# Designing a nanobody against thymidylate kinase

Target, thymidylate kinase from Chloroflexota: MNKPASFFITFEGLDGCGKTLQSKRLHEYLKSADRKVLLLHEPGSTPLGEEISRLVKWHNTTDLSPITELFLFNASRAQLVQDTIKPALAEGSIVIVDRFTDSTLVYQGYGRGLDLELIRQVNDIALQGCQADLSILLDIPLEVANLRRKKTSDRFESEKSAFHRKLRAGYLELAENEPERWMVIDGTLEVDIITSIITEKVTLLLETTEE

Starting nanobody: QVQLQESGGGLVAAGGSLRLSCAASGNTEAIAETGWYRQAPGKERELVASIDDTGDTGYADSVKGRFTISRDNAKNTVYLAMASLKPEDTAVYYCAAAEEDFGYGPITDEDDYDYWGQGTQVTVSS

Computed backbone of the complex, before any changes:
Amino acid sequence: MNKPASFFITFEGLDGCGKTLQSKRLHEYLKSADRKVLLLHEPGSTPLGEEISRLVKWHNTTDLSPITELFLFNASRAQLVQDTIKPALAEGSIVIVDRFTDSTLVYQGYGRGLDLELIRQVNDIALQGCQADLSILLDIPLEVANLRRKKTSDRFESEKSAFHRKLRAGYLELAENEPERWMVIDGTLEVDIITSIITEKVTLLLETTEE
Amino acid sequence: QVQLQESGGGLVAAGGSLRLSCAASGNTEAIAETGWYRQAPGKERELVASIDDTGDTGYADSVKGRFTISRDNAKNTVYLAMASLKPEDTAVYYCAAAEEDFGYGPITDEDDYDYWGQGTQVTVSS
């Protein structure tokens, strides 16, 4: 009794799905409830990880092979797991990570065509025995994300749209294969409704774990 | 809707400094990423600095160590402090903002920025 249980939560979804806002809201909610909680993001959250993030984001992706991306993302992840995630979980903290191993499966695997088993093997090395307890997918069709951002023309972006639909299908397949870990939320819902769904689920899971 | 207004451009001697401001108005809480682009005559527009809503920054190699991007959340304003200016920094500077972070994608694709300012001229004389 009285020791807060550790809990490892990840947020996943396409660009424009609202996961960054929702992860920040969950973090603030748990802090206001006097929980020890970290909010992290990938790639990044360590000095090495931020350098890797800048390297990947600032250079044109056509300069990086998919296998190179896989190793760079997992290098950042290995450092974050060792330095931050594992110690925090061992101390009974809640850890929230905005994008994690499932992003790599979706983007480098389903999106870029790398072999999924290869990605799983590399991810497993970086994980060092950690696994998310809950993974939250904010699922939103690209057309709805574009309307929310007031992008009304995509006639020159048909390849980009096809890529994003492939990623969305990848996320949904991952969630279907592990229904006990994943919570899929309709991202077209109002922001506050999504927040309530997330905070109610997390609170229930935390209460169950602590009993 | 978000509107962006740049200011602070002008003429400066080589080696000098300027600070550009990008004031945001409207639904500013939706902004996840803000960037400064520049376009020199006859050149393509290029991203020179970016800052996200957590304060993480990035810079193009051509401006590293000389330019600093920062944010004042109370004023909804993003700044670009430019030091050790060179004639090749002469360009129209544009503020741009996006409603979602770019995740695993590059941040240099201008089509991913939802809002743009009108631009402010910076001229560096030798």

The target's site includes a loop from Leu14 to Gly18, a strand bearing His41, a helical stretch from Glu50 to His59, a pocket around Phe73 and Tyr107, and basic residues such as Arg149 and Lys160.

All structures and binding outcomes here are computed, not measured. Numbering is sequential along each chain, without an antibody scheme. Substitutions are in the binder, and their contact partners belong to the target. Each candidate is built from and compared with the current lead, initially the starting nanobody.

## Candidate 1

Problem. Binder Asp53 in CDR2 salt-bridges Lys24. Tyr104 in CDR3 fills the Phe73 pocket, hydrogen-bonding to Arg77 and Thr104. Would changing aspartate 53 to alanine and tyrosine 104 to lysine tighten or loosen the grip?

Solution. Loosen it greatly, the prediction says. No reliable pose emerges, so neither substitution can be singled out.

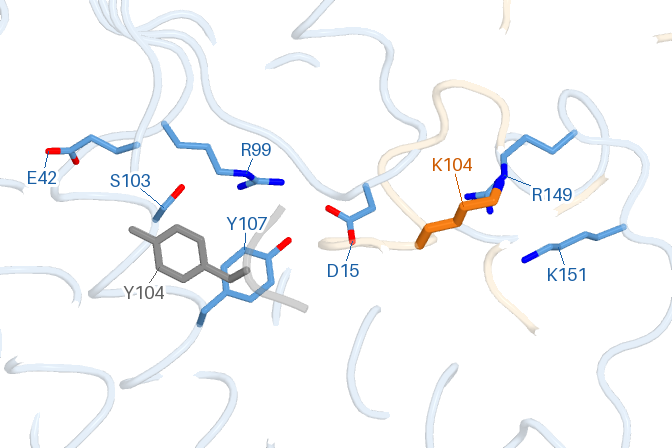
Tyrosine 104 to lysine, overlaid on the earlier pose near target Arg99 and Tyr107, with the old side chain gray, the new orange and target residues blue. Each close-up shows one of several predicted models, with close polar atoms joined by dashes; the text follows the consensus of the predictions, so the two can differ.

## Candidate 2

Problem. Binder Tyr59 in CDR2 grazes Trp58, while Phe102 in CDR3 has no steady partner. Should changing tyrosine 59 to phenylalanine and phenylalanine 102 to histidine leave binding intact?

Solution. Yes, predicted binding stays similar, and the lead stands. Phe59 still grazes Trp58 and His102 brushes Lys57, apparently minor contacts.

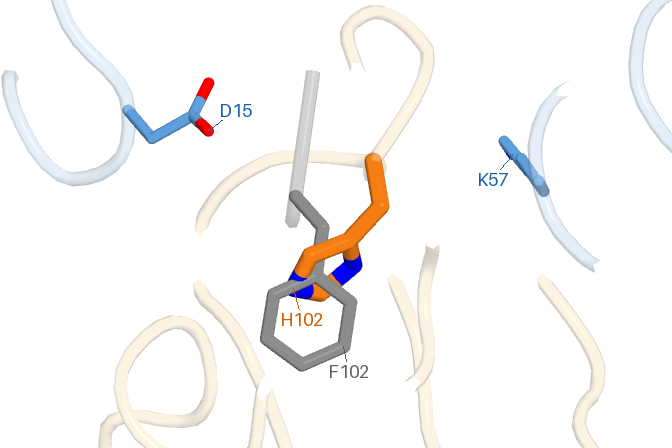
Phenylalanine 102 to histidine, with target Asp15 and Lys57.

## Candidate 3

Problem. Binder Thr57 in CDR2 brushes Arg54, and Thr108 in CDR3 brushes Lys57 and Trp58. Is changing threonine 57 to glutamine and threonine 108 to methionine likely to harm binding?

Solution. Yes, harm is predicted. Met108 rests against Lys57, but binder Ile107 loses its contacts with Lys57 and Trp58, possibly a poor exchange.

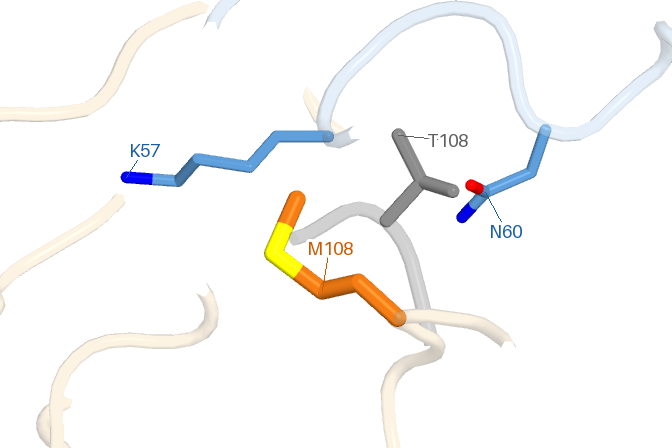
Threonine 108 to methionine, overlaid near target Lys57 and Asn60.

## Candidate 4

Problem. Binder Thr108 only skims Lys57 and Trp58. Would changing threonine 108 to serine tighten or loosen the grip?

Solution. Neither, by prediction, so it is not kept. Ser108 still skims Lys57, suggesting the missing methyl contributes little.

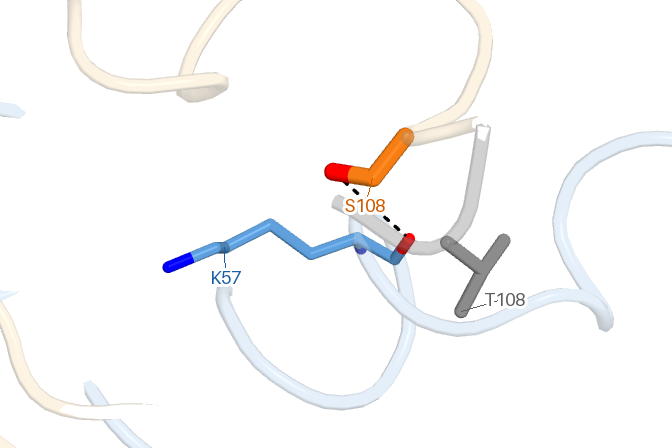
Threonine 108 to serine, overlaid near target Lys57.

## Candidate 5

Problem. Binder Glu100 in CDR3 lies against Asp15 and Gly16 and hydrogen-bonds to Gly18's backbone. Should changing glutamate 100 to valine preserve binding or alter it?

Solution. Alter it, with weaker binding predicted and no dependable pose. Valine's side chain cannot hydrogen-bond, which may remove an anchor.

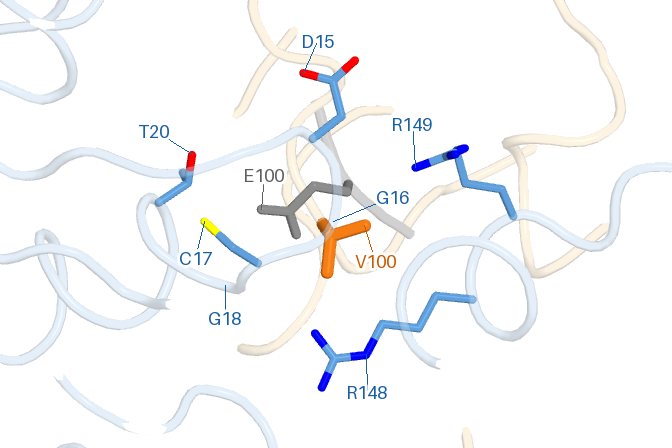
Glutamate 100 to valine, with target Asp15, Gly16 and Gly18.

## Candidate 6

Problem. In CDR3, Glu99 grazes Arg148 and Arg149, and Tyr104 occupies the pocket. Is changing glutamate 99 to glutamine and tyrosine 104 to arginine likely to be harmful?

Solution. No, it is predicted neutral, and the lead stays. Arg104 meets Phe73, Ser103 and Tyr107 and hydrogen-bonds to Thr104. Its flat guanidinium may mimic tyrosine better than lysine can, despite the positive Arg77 nearby.

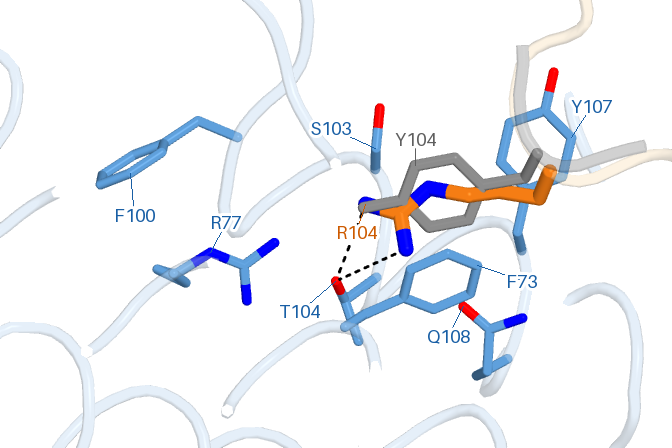
Tyrosine 104 to arginine, with target Phe73, Arg77 and Thr104.

## Candidate 7

Problem. Binder Asp101 in CDR3 salt-bridges Lys19 and sits near Asp98. Would changing aspartate 101 to leucine tighten or loosen the grip?

Solution. Tighten it, as modelled, making this the current lead. Leu101 packs against His41. That contact and relief of repulsion from Asp98 probably outweigh the lost bridge.

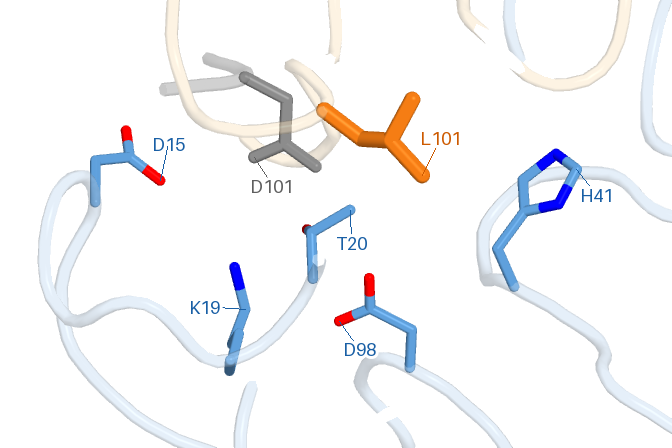
Aspartate 101 to leucine, with target Lys19, His41 and Asp98.

## Candidate 8

Problem. Binder Gly58 in CDR2 just reaches Trp58. Should changing glycine 58 to tyrosine leave binding intact?

Solution. No, predicted binding is far worse. Tyr58 presses against Arg54 and Trp58, while binder Tyr104 loses its hydrogen bond to Arg77. The added bulk may shift the whole nanobody.

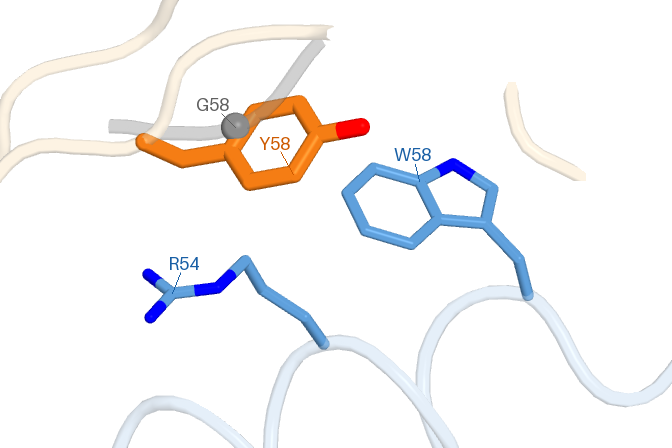
Glycine 58 to tyrosine, with target Arg54 and Trp58.

## Candidate 9

Problem. In CDR2, Thr54 grazes His41 and Asp56 faces the like-charged Glu50. In CDR3, Ile107 contacts Lys57 and Trp58. Is changing threonine 54 to phenylalanine, aspartate 56 to serine and isoleucine 107 to leucine likely to be harmful?

Solution. No, a benefit is predicted, and this becomes the current lead. Phe54 packs against His41, Ser56 hydrogen-bonds to Glu50, and Leu107 retains only packing with Lys57. Added aromatic contact and reduced repulsion plausibly help, though no substitution is isolated.

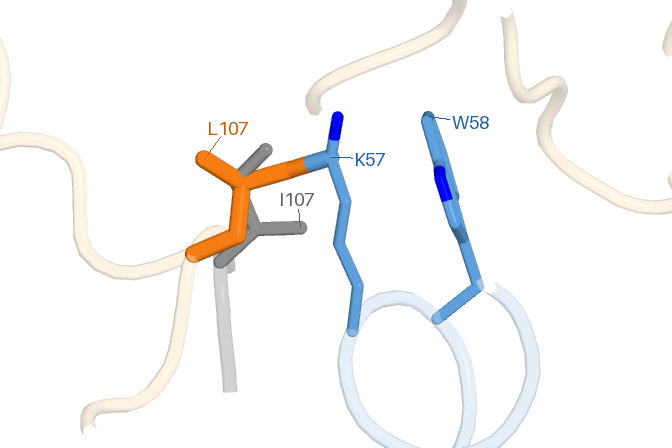
Isoleucine 107 to leucine, with target Lys57 and Trp58.

## Candidate 10

Problem. In CDR3, Pro106 currently lacks a steady partner and Thr108 brushes Lys57. Would changing proline 106 to lysine and threonine 108 to serine tighten or loosen the grip?

Solution. Neither is expected, and the lead remains. Both new residues lack lasting contacts, so little seems gained or lost.

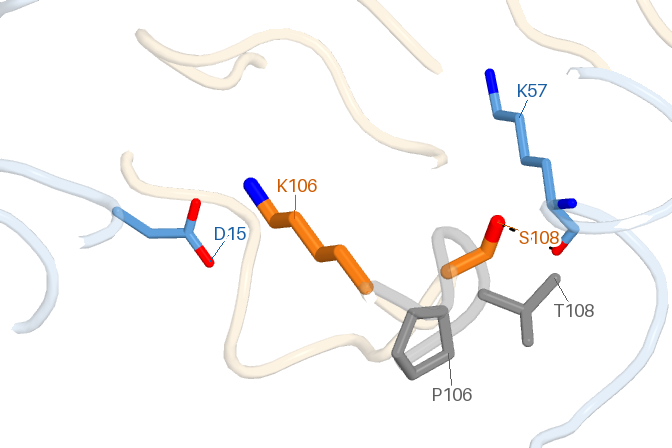
Proline 106 to lysine and threonine 108 to serine, overlaid near target Asp15 and Lys57.

## Candidate 11

Problem. Binder Gly58 lightly touches Trp58. Should changing glycine 58 to alanine preserve binding or alter it?

Solution. Alter it for the worse, the prediction says. Ala58 packs against Arg54 and Trp58. Even a methyl may crowd this spot, or the backbone may need glycine's flexibility.

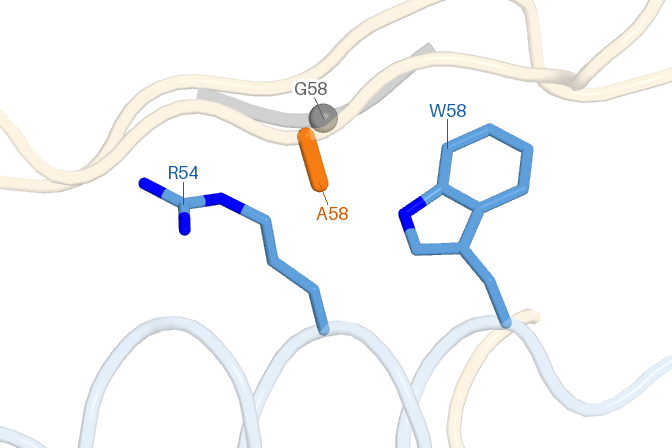
Glycine 58 to alanine, with target Arg54 and Trp58.

## Candidate 12

Problem. In CDR3, Asp109 salt-bridges Lys160 and Asp112 salt-bridges Arg149. Is changing aspartate 109 to glycine and aspartate 112 to tyrosine likely to harm binding?

Solution. No, the pair is predicted beneficial and joins the current lead. Gly109 has no steady contact, and Tyr112 grazes Lys57 and Lys151. The loop may settle better: binder Phe102, Pro106 and Leu107 now meet Val56, Tyr107 and Asp15, respectively.

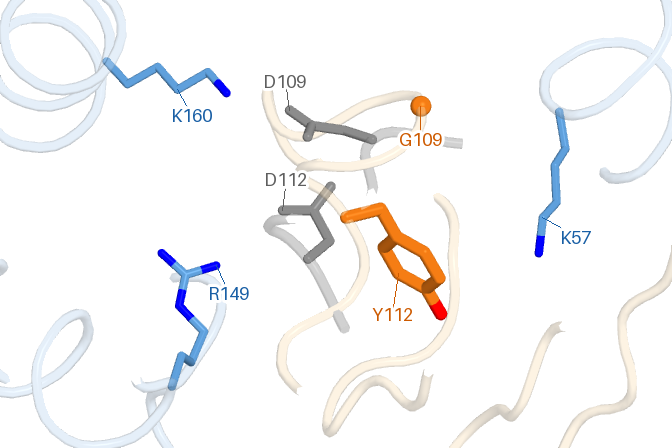
Aspartate 109 to glycine and aspartate 112 to tyrosine, with target Lys57, Arg149 and Lys160.

## Candidate 13

Problem. Binder Ser56 hydrogen-bonds to Glu50 and Arg54, Thr57's backbone bonds to Arg54, and Gly58 grazes Trp58. Would changing serine 56 to glutamate, threonine 57 to serine and glycine 58 to tyrosine tighten or loosen the grip?

Solution. Loosen it, as computed. Glu56 bridges to Arg54 but puts negative charge beside Glu50, Ser57 keeps the backbone bond, and Tyr58 meets Arg54 and Trp58. Repulsion and crowding may both contribute.

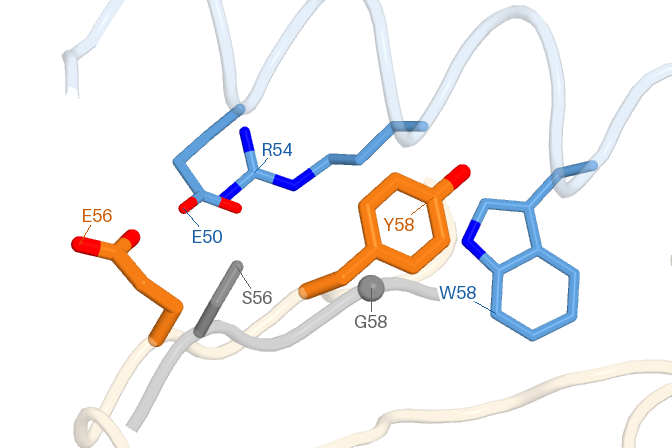
Serine 56 to glutamate and glycine 58 to tyrosine, with target Glu50, Arg54 and Trp58.

## Candidate 14

Problem. In CDR3, Phe102 contacts Val56 and Lys57, Glu110 skims Lys151, and Asp111 engages Lys151, Phe156 and Lys160. Should changing phenylalanine 102 to valine, glutamate 110 to aspartate and aspartate 111 to serine leave binding intact?

Solution. No, predicted binding worsens. Val102 keeps only Lys57, Asp110 disengages, and Ser111 makes a backbone hydrogen bond with Arg149. Losing the Val56 packing and Lys160 salt bridge could explain it.

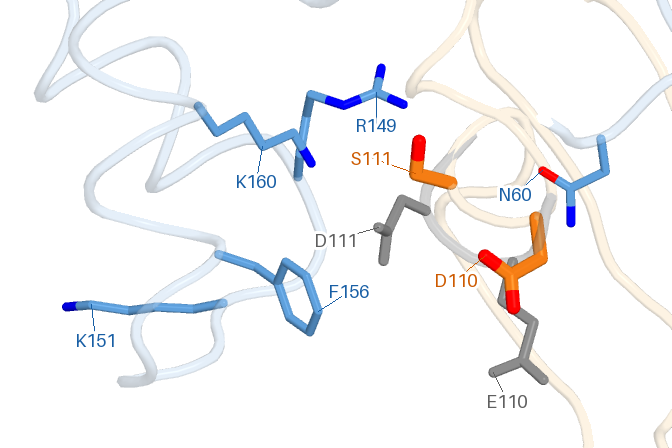
Glutamate 110 to aspartate and aspartate 111 to serine, with target Arg149, Lys151 and Lys160.

## Candidate 15

Problem. Binder Asp53 salt-bridges Lys24. Is changing aspartate 53 to phenylalanine likely to be harmful?

Solution. No, it is predicted neutral, though not adopted. Phe53 lies against Lys24, perhaps replacing charge attraction with comparable nonpolar contact.

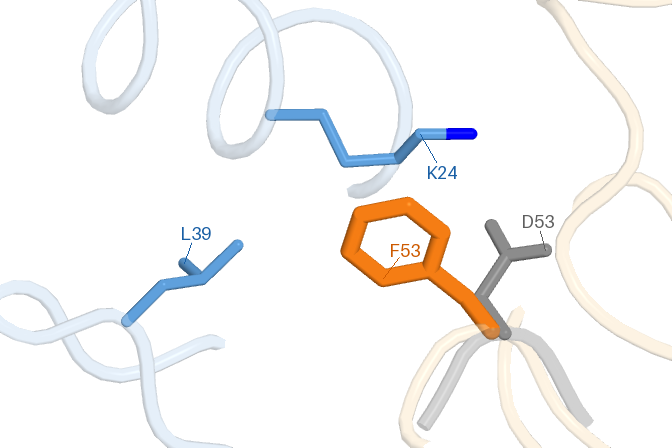
Aspartate 53 to phenylalanine, with target Lys24 and Leu39.

## Candidate 16

Problem. Binder Gly58 grazes Trp58, and Tyr113 in CDR3 hydrogen-bonds to Lys57 and Lys151. Would changing glycine 58 to arginine and tyrosine 113 to glutamine tighten or loosen the grip?

Solution. Loosening is predicted. Arg58 bridges to Glu50 but sits by the positive Arg54 and Lys57, while Gln113 merely brushes Lys57. Bulk, repulsion and lost hydrogen bonds are all possible causes.

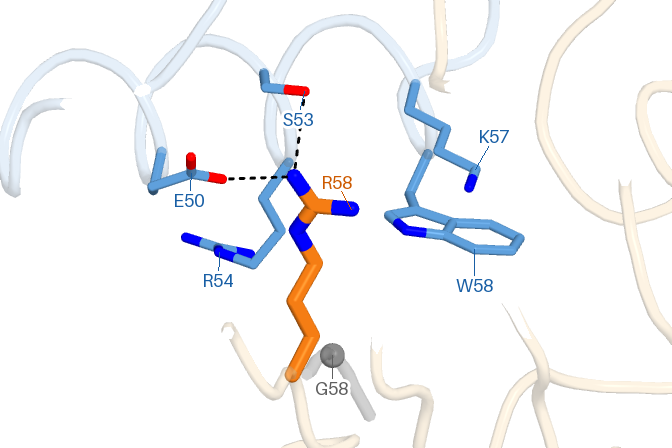
Glycine 58 to arginine, with target Glu50, Arg54 and Lys57.

## Candidate 17

Problem. Binder Ala30 in CDR1 grazes Leu21, Ser50 in CDR2 hydrogen-bonds to Lys57, and Asp114 in CDR3 salt-bridges Arg149. Should changing alanine 30 to lysine, serine 50 to arginine and aspartate 114 to asparagine preserve binding or alter it?

Solution. Alter it, with a predicted loss. Lys30 still grazes Leu21, Arg50 meets Trp58 near the like-charged Lys57, and Asn114 bonds to Arg148's backbone. Poorer charge matching is a plausible reason.

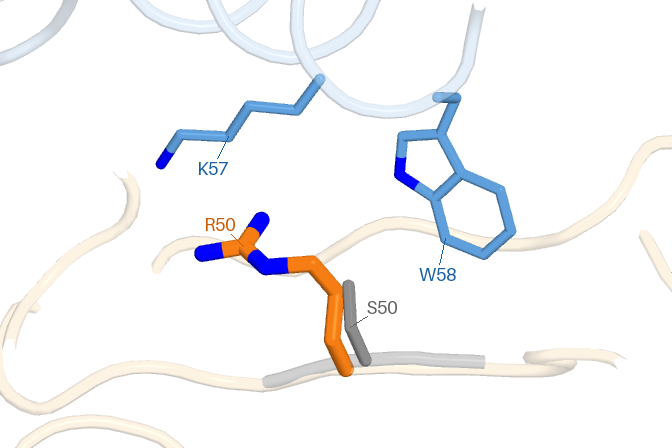
Serine 50 to arginine, with target Lys57 and Trp58.

## Candidate 18

Problem. Binder Ser50 hydrogen-bonds to Lys57, and Leu101 rests against His41. Is changing serine 50 to valine and leucine 101 to isoleucine likely to be harmful?

Solution. Yes, the predicted harm is large. Val50 only grazes Trp58, Ile101 keeps His41, and binder Tyr104 loses its bond to Arg77. The missing hydroxyl or branching near the backbone may disturb the fit.

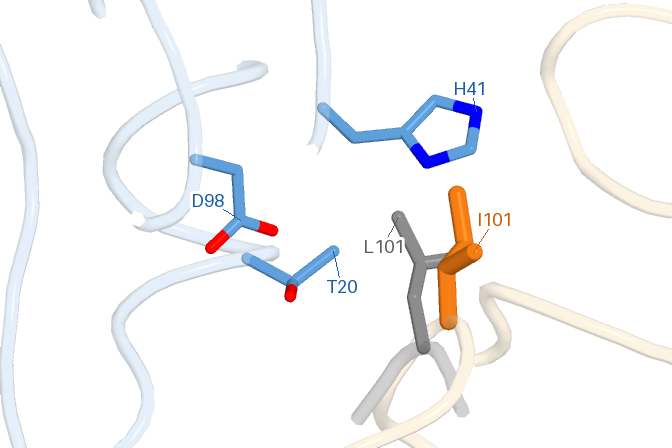
Leucine 101 to isoleucine, with target Thr20, His41 and Asp98.

## What this target wants

Candidate 12 is the best overall, predicted to bind far better than the start, with a confidently modelled interface. It carries Phe54, Ser56, Leu101, Leu107, Gly109 and Tyr112.

Final sequence: QVQLQESGGGLVAAGGSLRLSCAASGNTEAIAETGWYRQAPGKERELVASIDDFGSTGYADSVKGRFTISRDNAKNTVYLAMASLKPEDTAVYYCAAAEELFGYGPLTGEDYYDYWGQGTQVTVSS

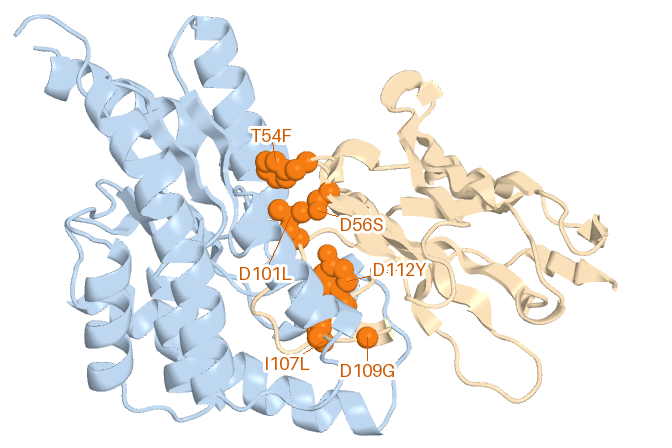
The final complex, with the target pale blue, the binder pale orange and side chains that differ from the start as orange spheres.

The predictions favor an interface led by CDR3: a flat, hydrogen-bonding side chain at binder position 104 in the Phe73 pocket, glutamate at 100 (finally paired with target Lys19 and Thr20), and leucine at 101 against His41. Combined substitutions also support keeping binder Phe102, Asp111, Tyr113 and Asp114.

In CDR2, they favor glycine at 58 and, less certainly, small hydroxyl-bearing residues at 50 and 56 and an aromatic ring at 54. They disfavor added bulk at 58 and acidic side chains at 56 and 101, beside target Glu50 and Asp98. Not every salt bridge needs preserving: designs giving up those at binder positions 53, 101, 109 and 112 can be predicted to bind as well or better.